Side-chain recognition between a minibinder and an enterococcal protein

The target was a CDI immunity protein domain-containing protein from Enterococcus.

Target sequence: MYKILYKDFLADASLSVDYNIGYDYLTFYNKSYGNVDYIQCTDHIYLIVDLDESSILGAKVMGLINYFSLDELDELEYPVVAESIKTLYTRIKNTPYSEE

Starting minibinder sequence: MREKVEEILKKHGGRLISFEKEFNEDYDRYEYDIVFMAKDPDASDSDSEENYVEGTAEVRKSPDSLSISFDTPAAQALPPEAKLDLFFAFLAAN

Backbone model:
């Protein structure tokens, strides 16, 4: 099991957020100086982990708008990560893109 | 865009210092370097200049991707809503 170092990933540390519109991939994580890996934990969710500290840095969600469902968060064993995904999903889904 | 960023920072008690935008031909993306003052959450007095910290944000925007990264002072000083407001201002813009 991986350690949670942050009470709120969106509030605590050097946050990076990336959303790829073409692939519909959301990635958010805090900076790490160690070896990093992506561990699939549900159909669409990968945990981003620091292998040297055995800690969670963030997550990647594939198909955020088109395939992922909020019900999938119930399968995630890390509530802090689930809440961060829910917050970003809600904001991205409700963000109107401006002119084409 | 500078005006939107300045408005967001002011809403959250900060102020804009500099806003630089460049196009990176090697990565086919715009790169923004934003320097600002934000209120230190550890400070007890809200209005003194000593209660502010200088922070930076880097934005990378291409036609199909957006990322924002904050340095440690900015990440600690800005509330989550401010960081998200900045991200989504760039996501919504064109």
């Amino acid at each position: 099991m991986y350690k949670i170092l942050y009470k709120d990933f969106l509030a605590d540390a050097s946050l990076s957020v990336d959303y790829n519109i073409g692939y519909d991939y959301l990635t958010f994580y805090n900076k790490s100086y160690g070896n990093v890996d992506y561990i699939q934990c549900t159909d669409h969710i990968y945990l981003i982990v620091d292998l040297d500290e055995s800690s969670i840095l963030g997550a990647k969600v594939m198909g955020l708008i088109n395939y992922f469902s909020l019900d999938e968060l119930d399968e995630l064993e890390y509530p802090v990560v689930a809440e961060s995904i829910k917050t970003l999903y809600t904001r991205i889904k409700n963000t109107p893109y401006s002119e084409e | 865009m500078r005006e939107k960023v300045e408005e967001i920072l002011k809403k959250h008690g900060g102020r804009l210092i500099s806003f630089e935008k460049e196009f990176n031909e090697d990565y086919d993306r715009y790169e923004y370097d934003i320097v600002f003052m934000a209120k230190d959450p550890d400070a007890s007095d809200s209005d003194s200049e000593e209660n502010y910290v200088e922070g930076t944000a880097e934005v990378r925007k291409s036609p199909d991707s957006l990322s924002i990264s904050f340095d440690t002072p900015a990440a600690q000083a800005l509330p989550p809503e401010a960081k998200l407001d900045l991200f989504f201002a760039f996501l919504a813009a064109n």

The structures and binding effects described here, however plausible, were all computed rather than measured.

Scoring the binder mutations Asp85His + Phe87Asn predicted far poorer binding than for the starting design, which remained the parent sequence. In the binder's third helix, Asp85 had formed a salt bridge with target Arg91, and Phe87 had rested against target Val17. The candidate could not be placed reliably on the target. Losing a charge pair and a hydrophobic contact together was a plausible cause, though their shares could not be separated.

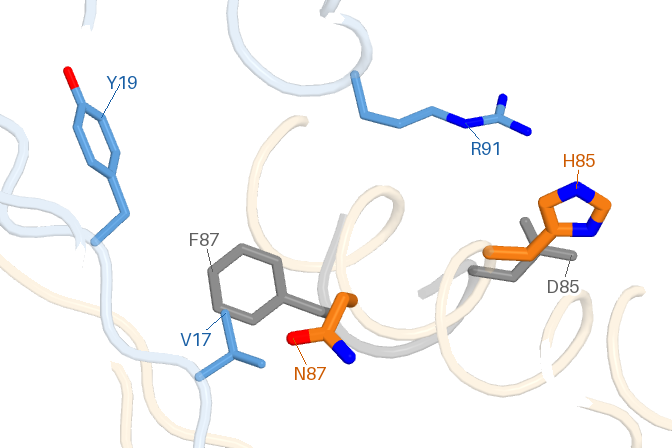
Asp85His + Phe87Asn, with old side chains in gray, new ones in orange, and target Val17, Tyr19 and Arg91 in blue. In every panel, a dashed line is a polar contact in that particular model; only those that persist from model to model count as bonds in the text.

Carrying Phe88Ile, the binder was predicted to bind far better than the parent sequence. Like the ring it replaced, this third-helix isoleucine lay against target Arg91 and Ile92, but binder Phe87 and Leu91 now reached target Ile92 as well. The smaller aliphatic side chain probably let its neighbors settle closer to this hydrophobic patch. The candidate became the parent sequence.

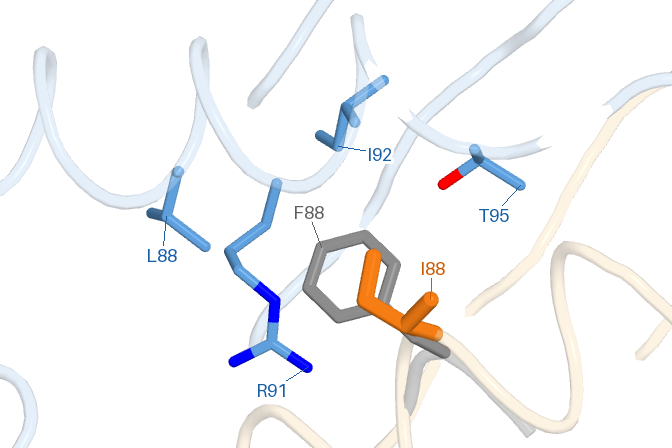
Phe88Ile beside target Leu88, Arg91, Ile92 and Thr95.

Per the model, Pro80Met + Phe87Met probably left recognition of the target intact, and the parent sequence was retained. In the third helix, binder Met80 kept proline's contact with target Leu10 but not with Ala11, while binder Met87 stayed on target Val17 and exchanged target Ile92 for Leu88. Binder Ser67 now hydrogen-bonded to target Asp18 instead of simply touching it. Flexible, nonpolar methionine seemed an adequate substitute in this pairing.

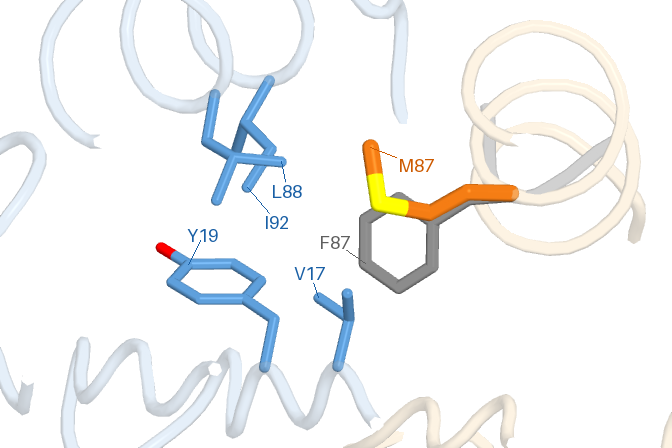
Phe87Met among target Val17, Tyr19, Leu88 and Ile92.

Set against the parent sequence, the Pro80Lys + Leu84Phe candidate was predicted to bind more weakly and was dropped. Binder Lys80 formed a salt bridge with target Glu83 and a hydrogen bond with target Ser84. One helical turn along, binder Phe84 spread over target Val17, Ser84, Thr87 and Leu88. However, both positions lost target Leu10, as did binder Lys83. The new contacts apparently did not repay that loss.

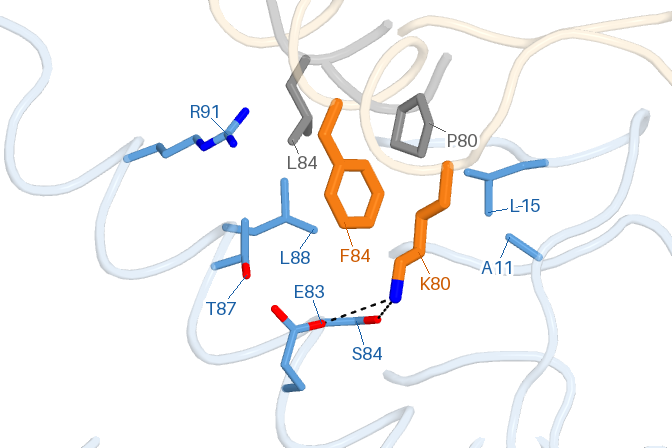
Pro80Lys + Leu84Phe with target Ala11, Leu15, Glu83, Ser84, Thr87, Leu88 and Arg91.

With Lys83Leu, the candidate likely ranked below the parent sequence in predicted binding. The third-helix lysine had donated a hydrogen bond to the backbone of target Leu10, whereas leucine offered only nonpolar contact with target Leu15. Backbone carbonyls in a target are useful partners for a long donor side chain, and losing that bond probably explained the decline. Lysine was kept.

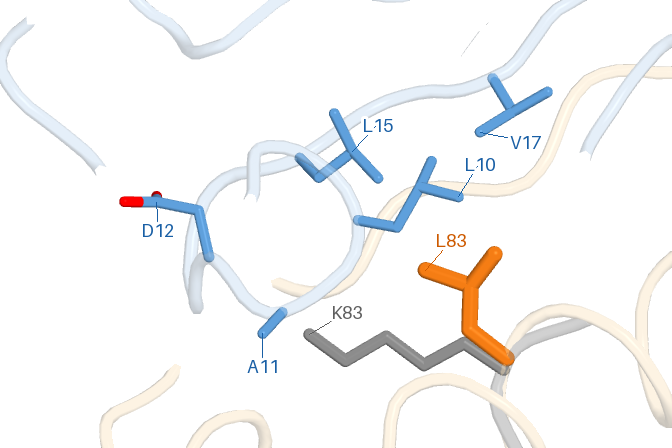
Lys83Leu near target Leu10, Ala11, Asp12, Leu15 and Val17.

Scoring Leu84Ala + Phe87Trp suggested much poorer binding in the model, and the pair was discarded. Binder Leu84 had bridged target Leu10 and Leu88, and binder Phe87 had bridged target Val17 and Ile92. No dependable bound arrangement emerged for the candidate. Alanine may have left a cavity, or tryptophan may have crowded the site, but neither was tested alone.

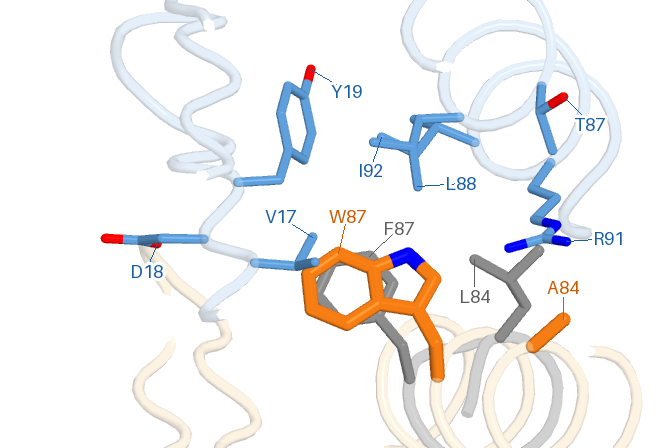
Leu84Ala + Phe87Trp with target Val17, Tyr19, Leu88, Arg91 and Ile92.

Carrying Leu66Lys + Phe87Leu, the binder was expected to bind worse than the parent sequence, which stayed in place. Position 66, on the binder's fourth strand, kept its main-chain hydrogen bond with target Tyr19. Binder Leu87 still met target Val17 but no longer Ile92, and binder Leu91 lost target Thr95. Thinner helix packing could have accounted for the result, as could the new charge on the strand.

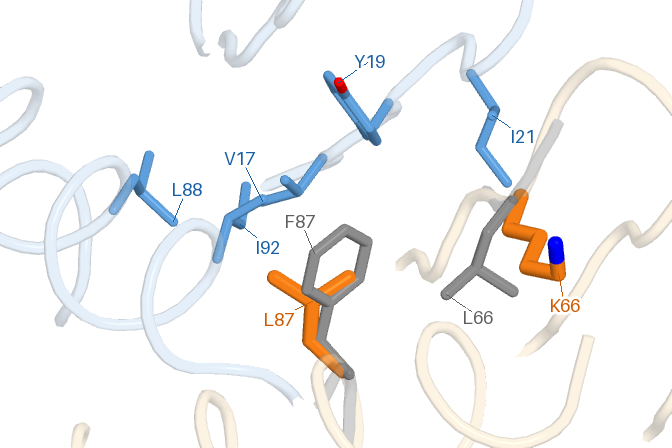
Leu66Lys + Phe87Leu with target Val17, Tyr19, Ile21, Leu88 and Ile92.

Per the model, Phe70Met probably impaired recognition of the target, and it was not adopted. Binder Phe70, also on the fourth strand, had paired through its backbone with target Leu15. Methionine lost that hydrogen bond and only grazed target Ala13, Ser14 and Leu15. Although the bond belonged to the main chain, the side chain may have helped hold the strand in position to make it.

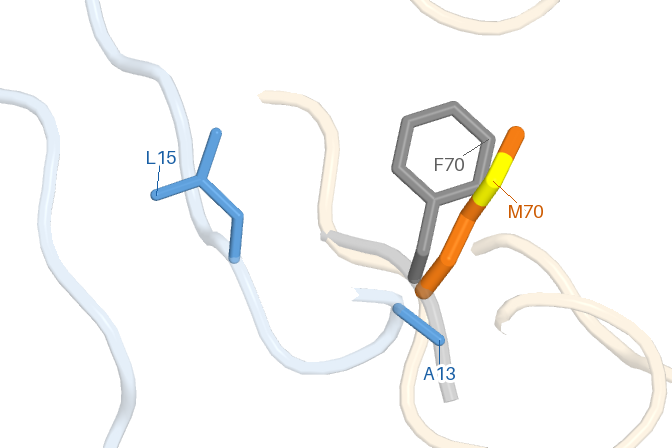
Phe70Met beside target Ala13 and Leu15.

The Pro80Leu + Ile88Leu candidate and the parent sequence were predicted to bind about equally, so neither mutation was carried forward. Binder Leu80 preserved the contacts with target Leu10 and Ala11, and binder Leu88 those with target Arg91 and Ile92. Binder Ala75 also picked up target Leu15. Position 88 thus seemed to suit a medium-sized aliphatic group, whichever way it branched.

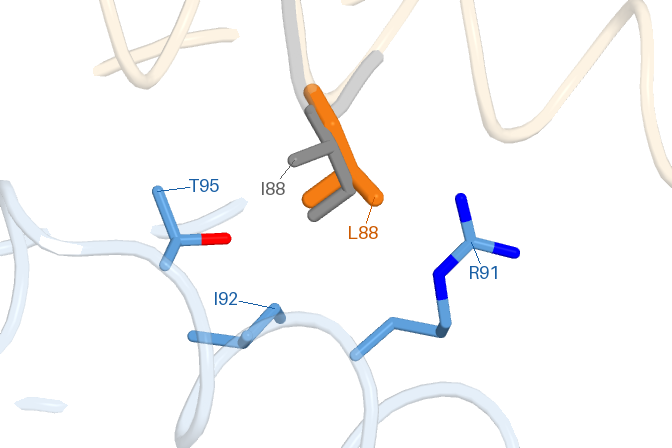
Ile88Leu against target Arg91, Ile92 and Thr95.

With Asp85Ala + Leu91Val, the candidate ranked far below the parent sequence in computed binding and was set aside. Binder Ala85 could not form the salt bridge and scarcely reached target Arg91. Binder Leu91, late in the third helix, had spanned target Ile21, Ile92 and Thr95, whereas the shorter valine met only target Tyr97. Either loss, electrostatic or hydrophobic, could have dominated.

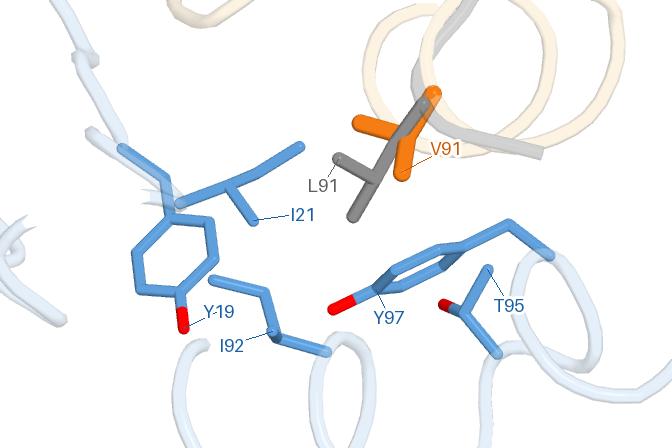
Leu91Val among target Tyr19, Ile21, Ile92, Thr95 and Tyr97.

Scoring Asp64Asn + Pro80Ala predicted better binding, and this candidate became the parent sequence. Binder Asn64, in a loop, retained the main-chain hydrogen bond with target Ile21, and binder Ala80 sat on target Leu10 and Ala11 as proline had. The contacts therefore did not explain the gain. Removing a negative charge near an acidic target might have helped, as might freeing the helix backbone from proline's ring.

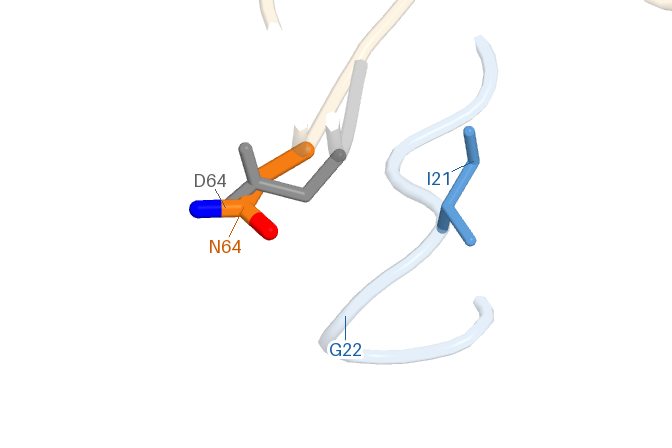
Asp64Asn beside target Ile21 and Gly22.

Carrying Asn64Tyr + Phe70Glu, the binder was predicted to bind far worse than the parent sequence, and both mutations were rejected. The main-chain hydrogen bonds to target Ile21 and Leu15 survived, so the contacts offered no clear cause. A carboxylate in place of a hydrophobic ring near target Leu15 may have been costly to desolvate, though the bulky tyrosine could also have contributed.

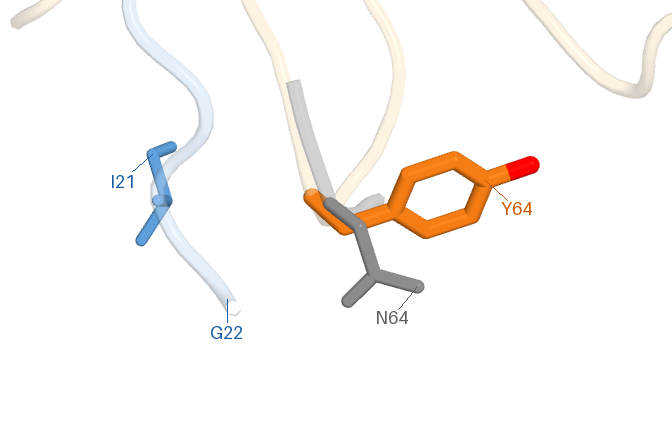
Asn64Tyr beside target Ile21 and Gly22.

Per the model, Ile88Asp probably weakened recognition of the target, and isoleucine stayed. The aspartate gained a salt bridge with target Arg91 but gave up target Ile92. In addition, binder Leu84 parted from target Leu88, and binder Leu91 from target Ile21. A charge pair here appeared to be worth less than the nonpolar packing it displaced.

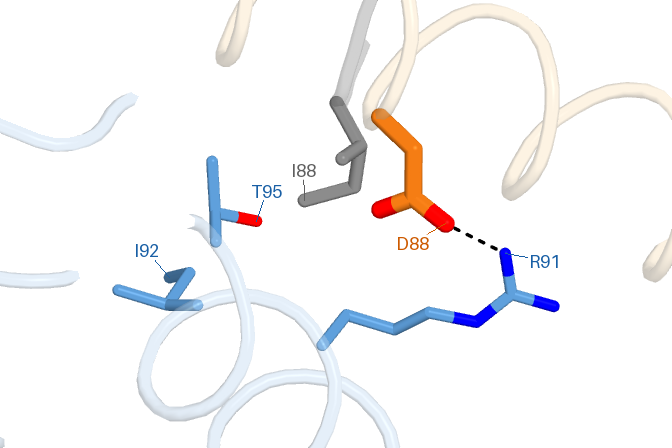
Ile88Asp against target Arg91, Ile92 and Thr95.

Compared with the parent sequence, the Ala75Val + Gln76Lys candidate had about the same predicted affinity and was not taken up. Both positions, in the binder's second helix, had only brushed the target. Binder Val75 made fuller contact with target Asp12 and Ala13, while binder Lys76 merely skimmed target Ala11. Extra contact at this rim seemed to add little.

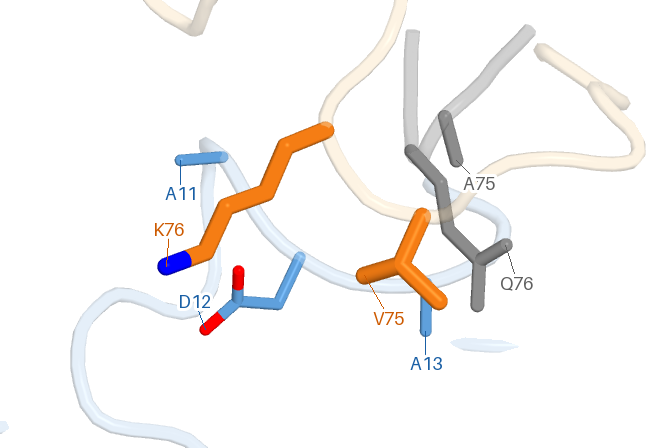
Ala75Val + Gln76Lys near target Ala11, Asp12 and Ala13, with the old binder laid onto the new pose.

With Asp42Asn + Leu66Ala, the candidate likely ranked above the parent sequence in predicted binding, and it took over that role. Binder position 42, in a loop, had no consistent target contact before or after, and binder Ala66 kept the backbone pairing with target Tyr19. Elsewhere, binder Ala75, Phe87 and Leu91 gained contacts with target Ala13, Asp18 and Tyr19, respectively. The smaller strand residue may have made room for the helix, although removal of another negative charge could also have mattered.

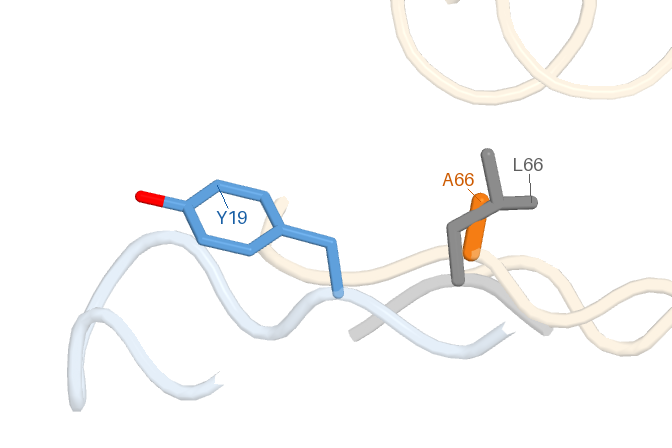
Leu66Ala beside target Tyr19.

Scoring Ile88Glu + Leu91Ile predicted far poorer binding, and the parent sequence stood. Binder Glu88 formed a salt bridge with target Arg91 and still touched Thr95, but lost target Ile92. Binder Ile91 retained target Thr95 and Tyr97 while losing Tyr19, Ile21 and Ile92. The pair echoed the earlier aspartate at 88 and valine at 91, suggesting that neither an acid at the first nor a beta-branched residue at the second covered the hydrophobic patch well.

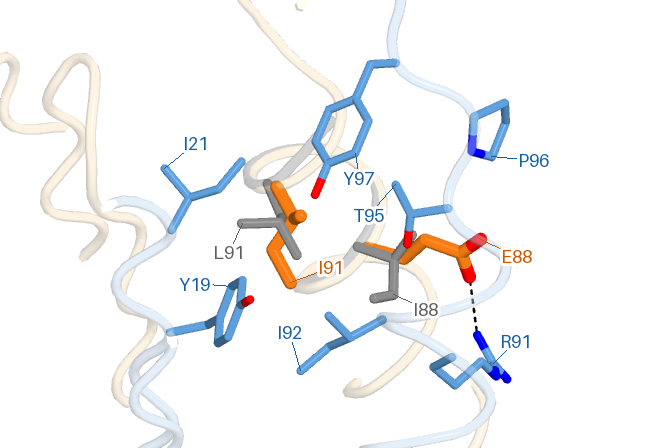
Ile88Glu + Leu91Ile with target Tyr19, Ile21, Arg91, Ile92, Thr95 and Tyr97.

Carrying Ala92Thr + Ala93Leu, the binder was expected to bind worse than the parent sequence, and the pair was not kept. At the end of the third helix, binder Ala92 had hydrogen-bonded through its backbone to target Ser98, whereas threonine leaned on target Thr95 instead. In the following loop, binder Leu93 lost alanine's faint contact with target Ser98. Binder Leu84 and Leu91 also lost target Leu10 and Thr95, respectively, so the added bulk may have shifted the helix.

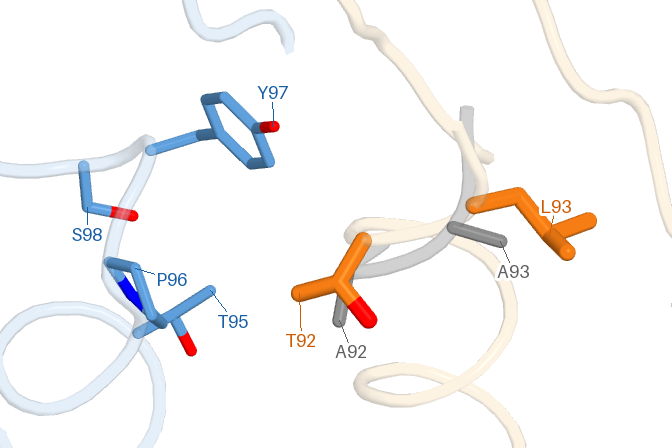
Ala92Thr + Ala93Leu near target Thr95, Pro96, Tyr97 and Ser98.

The best design overall carried Asp42Asn + Asp64Asn + Leu66Ala + Pro80Ala + Phe88Ile. It was predicted to bind far better than the starting design, and its interface was modelled with confidence.

Final sequence: MREKVEEILKKHGGRLISFEKEFNEDYDRYEYDIVFMAKDPNASDSDSEENYVEGTAEVRKSPNSASISFDTPAAQALPAEAKLDLFIAFLAAN

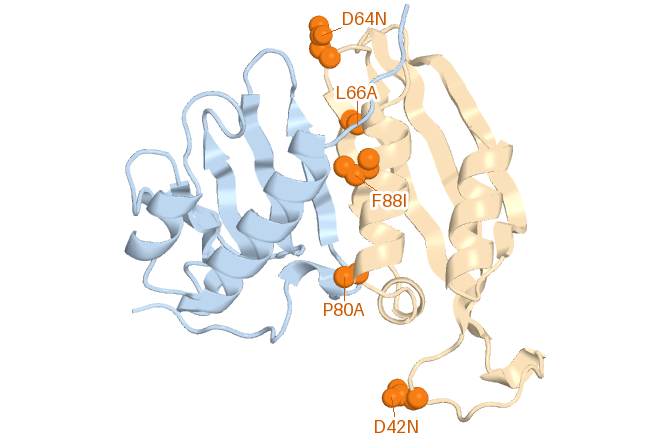
The whole final complex, with the target in pale blue, the binder in pale orange, and side chains that differ from the start as orange spheres.

Taken together, the predictions favored a binder that paired a strand with the target and laid a helix alongside it. Binder positions 64, 66, 68 and 70 made main-chain hydrogen bonds with target Ile21, Tyr19, Val17 and Leu15, respectively. Phenylalanine was preferred at 70. Asn64 and Ala66 belonged to improved candidates, but only together with Ala80 and Asn42, respectively, so none of the four earned separate credit.

On the binder's helix, the clearest preference was for a medium aliphatic residue at 88, isoleucine or apparently leucine, against target Arg91 and Ile92. The predictions also favored leucine at binder positions 84 and 91, phenylalanine or perhaps methionine at 87, and a nonpolar residue at 80. Around that core, they favored binder Lys83 as a donor to the target backbone, binder Asp85 opposite target Arg91, and small residues at binder positions 92 and 93. They argued against an acid or phenylalanine at 88, leucine at 83 and methionine at 70. On the weaker evidence of paired mutations, they also disfavored beta-branching at 91, much larger or smaller residues at 84, asparagine, leucine or tryptophan at 87, loss of the acid at 85, and charges at 66, 70 or 80. No candidate that gained a salt bridge at the expense of hydrophobic packing was predicted to bind better.